The target is a DUF4262 domain-containing protein from Alphaproteobacteria, possibly just one domain of it. The binding site spans strands, nearby helices and several acidic loops. The binder is an antibody Fv.

Target sequence: MTADEYKAALQSILSAHAPGTLERLNAIKHSLPQKARQVKVGVHPGQSEEGFFDIAVHLEGPDLYVLNKTIASHRFLFEVKCVDGQMQPDVPMFDPDEVAFSVNDVIVDTCIEWVESLWQQLGGVGLPAVIFGDEGYGTTDSKPLLP

Starting design: VH: EVQLVESGGGLIQPGGSLRLSCVVSGFTISNHAMSWIRQAPGKGLEWVSVIFAKGKTKYADSVKGRFTISRDSSQNTLYLQMNSLRAEDTAVYYCARDDKRNTAWGQGTLVTVSS VL: DIQMTQSPSPLSASVGDRVTITCQASQDIIRYLNWYQQKPGKAPKLLIHDAKTLQAGVPSRFSGSGSGTDFTFTISSLQPEDIATYYCQQSLSFPWTFGGGTKVEIK

Modelled complex:
Amino acid sequence: MTADEYKAALQSILSAHAPGTLERLNAIKHSLPQKARQVKVGVHPGQSEEGFFDIAVHLEGPDLYVLNKTIASHRFLFEVKCVDGQMQPDVPMFDPDEVAFSVNDVIVDTCIEWVESLWQQLGGVGLPAVIFGDEGYGTTDSKPLLP
Amino acid sequence: EVQLVESGGGLIQPGGSLRLSCVVSGFTISNHAMSWIRQAPGKGLEWVSVIFAKGKTKYADSVKGRFTISRDSSQNTLYLQMNSLRAEDTAVYYCARDDKRNTAWGQGTLVTVSS
Amino acid sequence: DIQMTQSPSPLSASVGDRVTITCQASQDIIRYLNWYQQKPGKAPKLLIHDAKTLQAGVPSRFSGSGSGTDFTFTISSLQPEDIATYYCQQSLSFPWTFGGGTKVEIK
């Protein structure tokens, strides 16, 4: 599997999950605490180049524990889990020693593009917002999202 | 088998310079983020510096401007150049393969900064 | 920088006891927290990543829980070989920061 084929496979899986993710984002948008100052969306690949990742929202502002508890039920926009020996969603998985490209770079770059498209569809959340990938991965450190 | 072996520690006077080395085996150093983490005698752990797979570097505020992290991919070796050493730099220095979750550590090398 | 506050600082327990160590972050770190074991004269060893996920080969008596800012590390039945100092470490963002450590001793 090439990097371009992998990106296309991820885009297809993410596209299928977009309606559910938009519902979660809309719930967050309409339940933002008054003390929230900024929204951050993080793309967090797994510890190795195996293909695991999640996408999480967290709120910046005073009293971070209380603040982020308000979004706890909706904060994972996408999450790869192992359920009964199967990956859910069924994302491509790799042997880190045999893959010829950076899996985590493709994950971060693809997920940033996807979340940007969701933010455009949502019309923003009414706060400053950024998206980032874990440091060391992807081609962008962080990027503003439509407010 | 993943191994990281630090060397170059020793006794040095304040204001002196020292270069630490970490030779790695079982992986290609340039494919991973690599960190230095230190532990003063009887104290906790303090992150010092990282070099990412793509070559970007970061430093703790306590060492910024005095320490330089680097690597030589042909020798599979990580370096820490330490200049303007201070007594508070006295510690065991650990080399780590640091893909954000610290999966492998070396045995450490002791640096003592004392008159 | 994200500050990590760990307690208790020292801990004495008997073989077979349930041991609990807590860690609090100054910012929301979601689940991005590691637990390390360090035996005297040795390098730290990663036991748990992402708050709850045991590293391969780590005995099942070790567990982690929590999210957000409050995290707990548990040894369900303390063994003599578990004498060590335990550190939490946030893995959300650089600079990596560690708790002050909990030295676990046998009574």

Structures and binding effects here are all computed, with none measured. H: and L: mark the binder's heavy and light chains, each numbered sequentially, and unprefixed residues belong to the target. Each variant is built on and compared with the incumbent, the best design so far.

Problem. What is the expected affinity change for the L:I30Q variant?

Solution. A large predicted decrease. In CDR-L1, L:I30 rests against H58, R75 and F76, whereas glutamine leaves the complex without a reliable pose. A polar amide probably suits this partly aromatic patch poorly. Isoleucine stays.

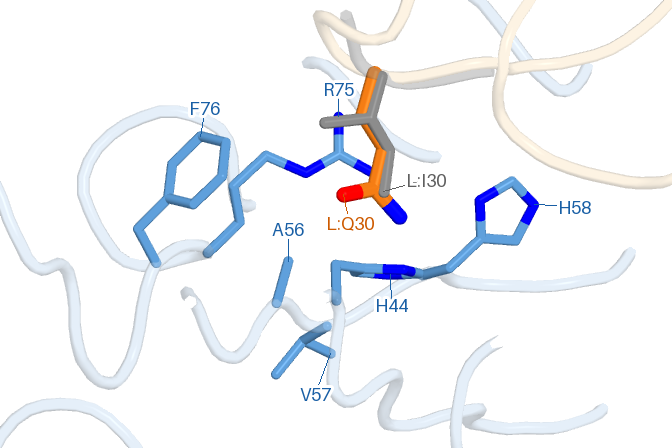
L:I30Q near H58, R75 and F76, with the old side chain gray, the new one orange and target residues blue. Dashes in these pictures mark polar contacts in a single prediction; the text counts only contacts that most of the models share.

Problem. I'd welcome your opinion on whether H:K58R pushes affinity up or down.

Solution. Up, in the model. Either residue at this CDR-H2 position lies against E135 and forms a salt bridge with it, though arginine's broad guanidinium may pair better with the carboxylate. Elsewhere, H:D99 gains a hydrogen bond to the S48 backbone and H:R101 a salt bridge to D54. This variant becomes the incumbent.

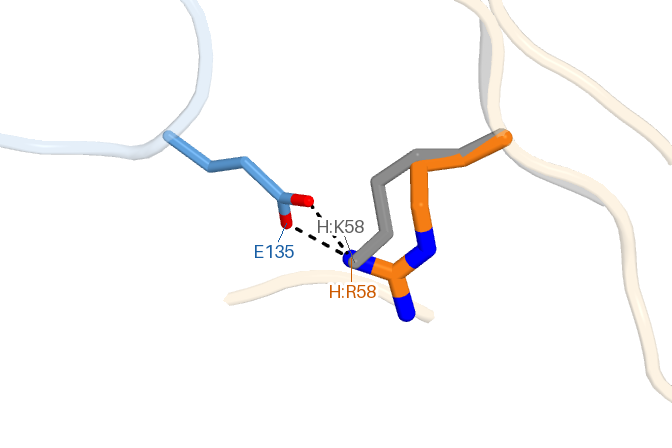
H:K58R beside E135, with the old binder laid onto the new pose.

Problem. Are H:A33S, L:R31H and L:L92H together likely to make the binder stickier?

Solution. No, it is predicted to be less sticky. In CDR-L1, L:H31 keeps the arginine's contact with F76 but gives up its salt bridges to D54 and E79. H:33 in CDR-H1 and L:92 in CDR-L3 only graze the target before and after. H:D99 also loses its bond to S48. No single edit can be blamed, and none is kept.

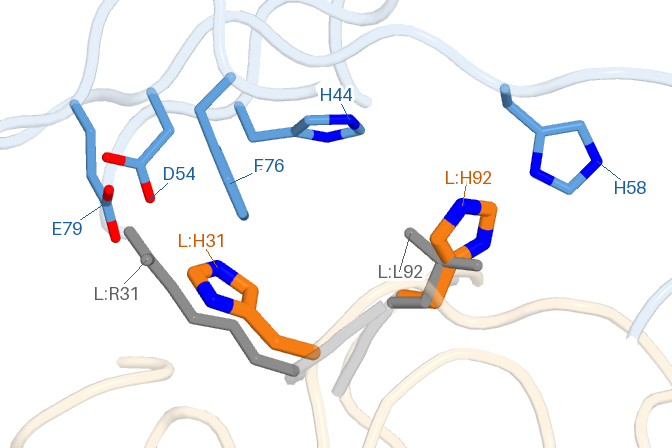
L:R31H and L:L92H with H44, D54, H58, F76 and E79.

Problem. What affinity change is expected from H:D99N, H:K100H and L:I30N?

Solution. A large computed decrease, with no dependable pose. In the incumbent's CDR-H3, H:D99 bonds to the S48 backbone and H:K100 pairs with D134, a role that mostly neutral histidine fills poorly. L:I30N again puts an amide by F76, which may be enough to explain the drop. The incumbent stands.

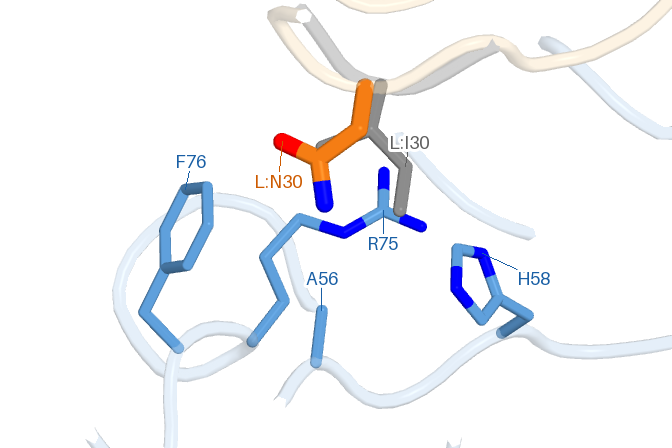
L:I30N near A56, H58, R75 and F76.

Problem. Would you expect H:T28I, H:T103S and L:R31I to push affinity up or down?

Solution. Up, by prediction. In CDR-H1, H:I28 trades threonine's side-chain hydrogen bond to D97 for packing and keeps the backbone bond, while H:N31 and H:H32 gain bonds to D97. H:103 in CDR-H3 has no lasting contact either way. L:I31 still meets F76 without the arginine's salt bridges, so those appear dispensable. The credit cannot be divided, and all three edits carry forward.

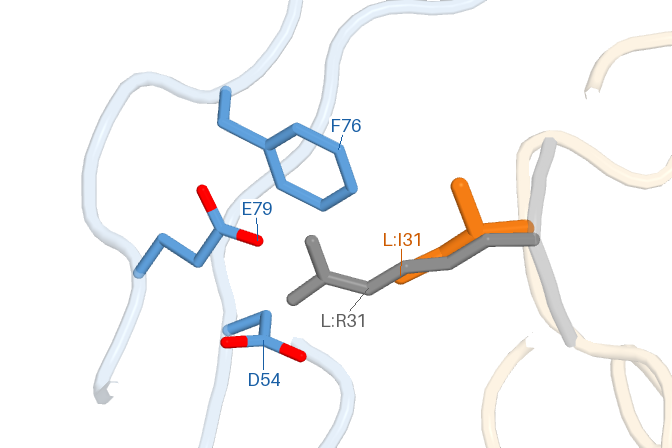
L:R31I with D54, F76 and E79.

Problem. Is the binder likely to be stickier with H:I29V, H:H32Y and L:F94Y?

Solution. Yes, the model makes it stickier. H:H32 touched P96 and hydrogen-bonded to D97; the larger tyrosine ring instead lies across S48, P96 and D97. H:D99 now bonds to the backbones of Q47 and S48 and no longer sits close to the like-charged E50. H:29 stays off the target and L:94 in CDR-L3 merely brushes it. Tyrosine at H:32 is a plausible but unisolated cause. All three edits join the incumbent.

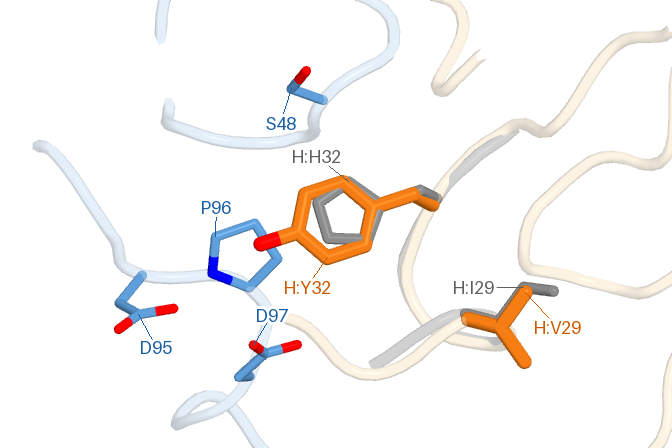
H:H32Y and H:I29V with S48, D95, P96 and D97.

Problem. What is the expected affinity change with H:N31K, H:F52N and L:Y94N?

Solution. A steep predicted fall. H:K31 reaches the V99 backbone but lacks asparagine's hydrogen bonds to P96 and D97. In CDR-H2, H:F52 covered E135 and G136, while the smaller asparagine hardly reaches the loop. L:94 remains marginal. Losses in both heavy-chain loops may contribute, and the edits are dropped.

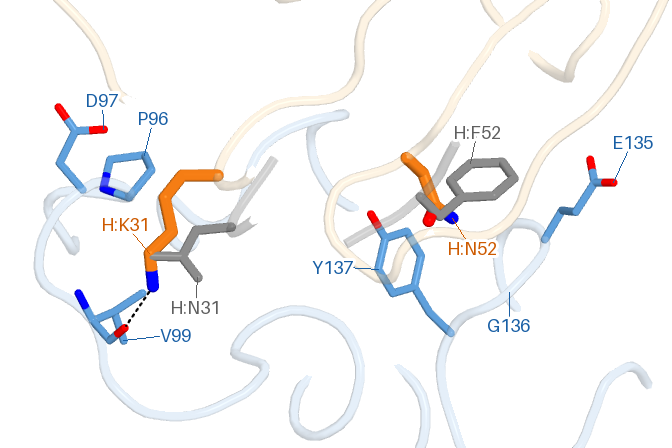
H:N31K and H:F52N with P96, D97, V99 and E135 through Y137.

Problem. I'd welcome your view on whether L:D28S moves affinity up or down.

Solution. Far down, as modelled. Serine at this CDR-L1 position still touches N68 but cannot form aspartate's salt bridge to R75. Across the interface, H:D99 also loses its bonds to Q47 and S48, suggesting that the charge pair helps set the whole pose. Aspartate stays.

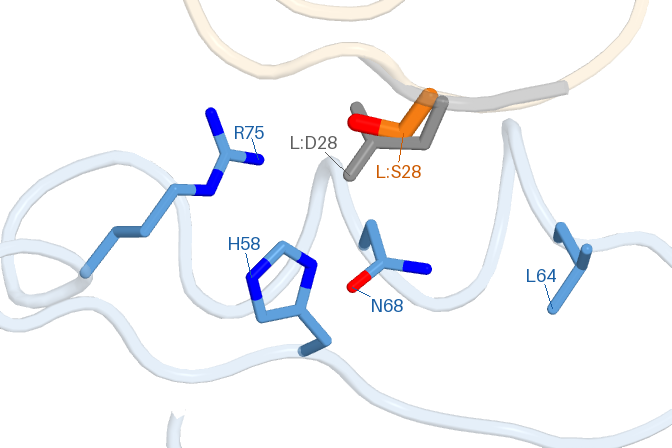
L:D28S with H58, L64, N68 and R75.

Problem. Is L:S93K likely to make the binder stickier?

Solution. No, predicted binding is about the same. Neither residue at this CDR-L3 position holds a contact with the target, so the added charge apparently finds no partner. The incumbent is unchanged.

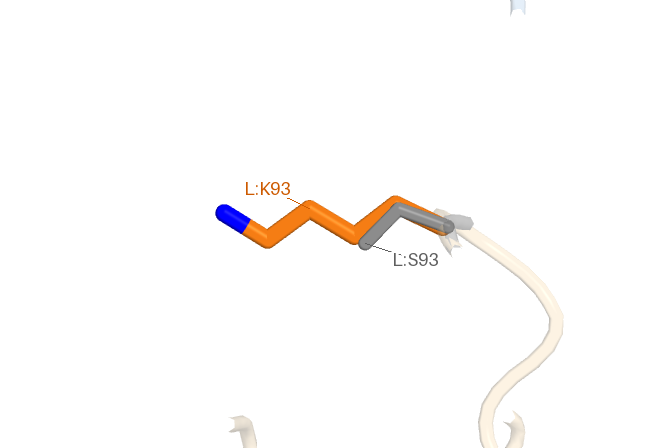
L:S93K, with no target residue close enough to draw.

Problem. What affinity change do you expect from H:I28L, H:F52V and L:I30Y?

Solution. A large predicted decrease, and the model cannot place the binder with confidence. The edits reshape the side chain against D97, remove the ring over E135 and G136, and put a bulky ring by H58, R75 and F76. Any of these could spoil the fit, and none is retained.

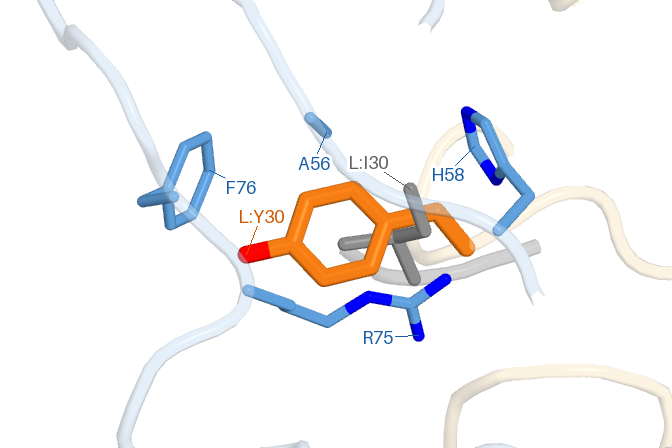
L:I30Y near A56, H58, R75 and F76.

Problem. In your opinion, do H:F52M, H:R101L and L:D28N push affinity up or down?

Solution. Sharply down in the prediction, again without a trustworthy pose. H:52 loses its ring, and H:R101 in CDR-H3, which lay against the target's F52, loses its charge and reach. Asparagine at L:28, like serine earlier, cannot form a salt bridge with R75, which may suffice to explain the result. The incumbent holds.

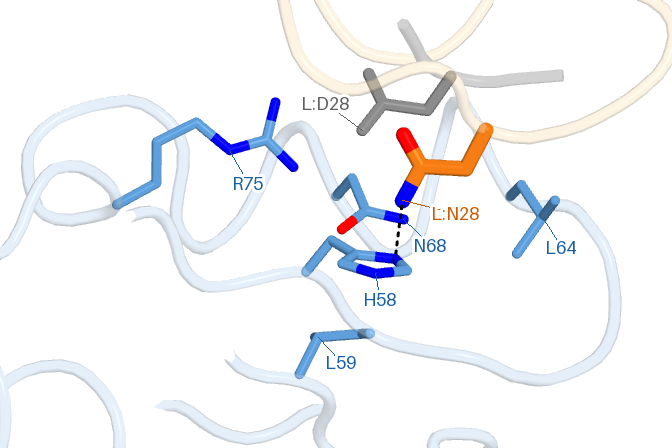
L:D28N with H58, L59, L64, N68 and R75.

Problem. Are H:N31L, H:R101K and L:Y32I likely to give a stickier binder?

Solution. No, the computed binding is far weaker and the pose uncertain. Leucine cannot supply H:N31's side-chain hydrogen bonding at P96 and D97. Isoleucine lacks both the ring and the hydroxyl of L:Y32, the CDR-L1 residue that meets H44 and bonds to D54. Lysine preserves the charge at H:101 but changes its shape. The effects cannot be separated, and all three edits are discarded.

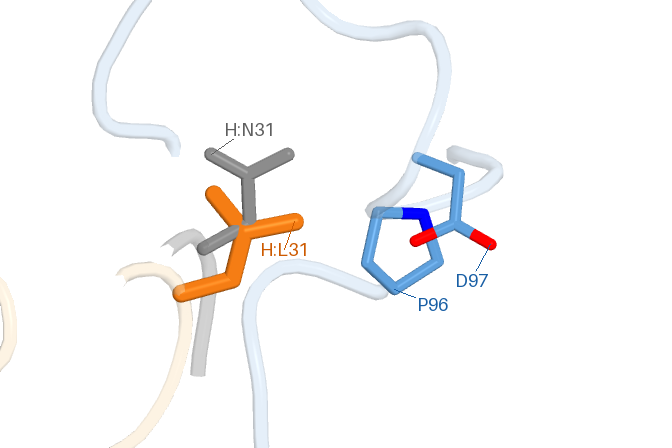
H:N31L beside P96 and D97.

Problem. What is the expected affinity change for H:I28P?

Solution. A large modelled decrease. Proline scarcely touches D97 and has no backbone NH, which probably explains why the backbone hydrogen bond made by both threonine and isoleucine disappears. H:N31 loses its bond to D97 too, and a new one from H:Y32 does not appear to compensate. Isoleucine remains.

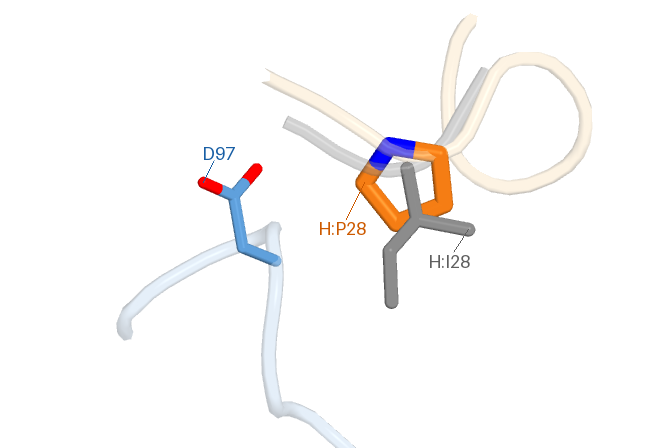
H:I28P beside D97.

Problem. I'd welcome your opinion on whether H:D98L pushes affinity up or down.

Solution. Up, as computed. This CDR-H3 position only skims Q47 with either residue, so its own contacts do not explain the gain. Elsewhere, H:K100 now meets H44, H:R101 bonds to the V80 backbone, and H:K56 settles against E135. Removing a negative charge near an acidic target, or reshaping the loop, may help. The edit is kept.

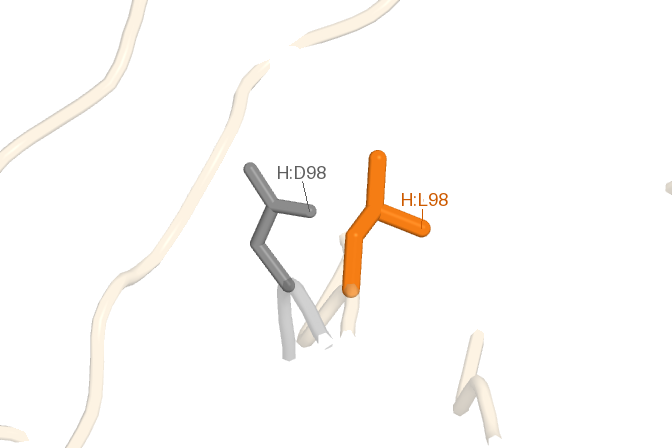
H:D98L, with no target residue close enough to draw.

Problem. Is H:D99E likely to make the binder stickier?

Solution. No, it is expected to be less sticky. Aspartate nestles against G46, Q47 and S48 and bonds to the backbones of the latter two. Glutamate retains only S48 as a partner and brings its charge near E50, while H:K100 loses its contact with H44 and its backbone bond to Q47. The extra methylene seems to overshoot, so aspartate stays.

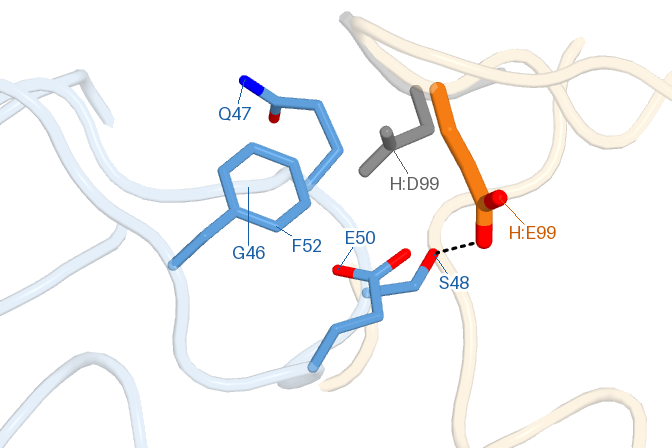
H:D99E with the target's G46, Q47, S48, E50 and F52.

The best design overall is the incumbent established by H:D98L, which also carries H:T28I, H:I29V, H:H32Y, H:K58R, H:T103S, L:R31I and L:F94Y. Its predicted binding is far better than the start's, and its interface is modelled with confidence.

Final design: VH: EVQLVESGGGLIQPGGSLRLSCVVSGFIVSNYAMSWIRQAPGKGLEWVSVIFAKGKTRYADSVKGRFTISRDSSQNTLYLQMNSLRAEDTAVYYCARLDKRNSAWGQGTLVTVSS VL: DIQMTQSPSPLSASVGDRVTITCQASQDIIIYLNWYQQKPGKAPKLLIHDAKTLQAGVPSRFSGSGSGTDFTFTISSLQPEDIATYYCQQSLSYPWTFGGGTKVEIK

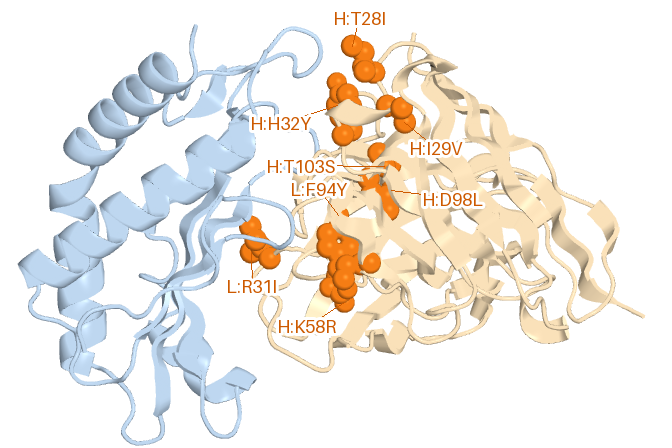
The final complex, with the target pale blue, the binder pale orange and side chains that differ from the start as orange spheres.

For this target, the predictions favor a negative charge at L:28 facing R75, isoleucine at L:30 against H58, R75 and F76, and a short acid at H:99 along the Q47 and S48 backbone. H:28 needs a backbone able to bond to D97. Arginine is preferred to lysine at H:58 opposite E135, and leucine to aspartate at H:98, while H:K54, H:K56 and H:K100 add positive partners for D105, E135 and D134.

Evidence from combined edits, which is less certain, supports H:N31 and H:Y32 at P96 and D97, an aromatic ring at H:52 over E135 and G136, arginine at H:101, isoleucine at L:31 against F76, and tyrosine at L:32 by H44 and D54. The predictions disfavor amides at L:30, a neutral L:28, proline at H:28 and a longer acid at H:99, and they show no benefit from charge at L:93, where it has no partner.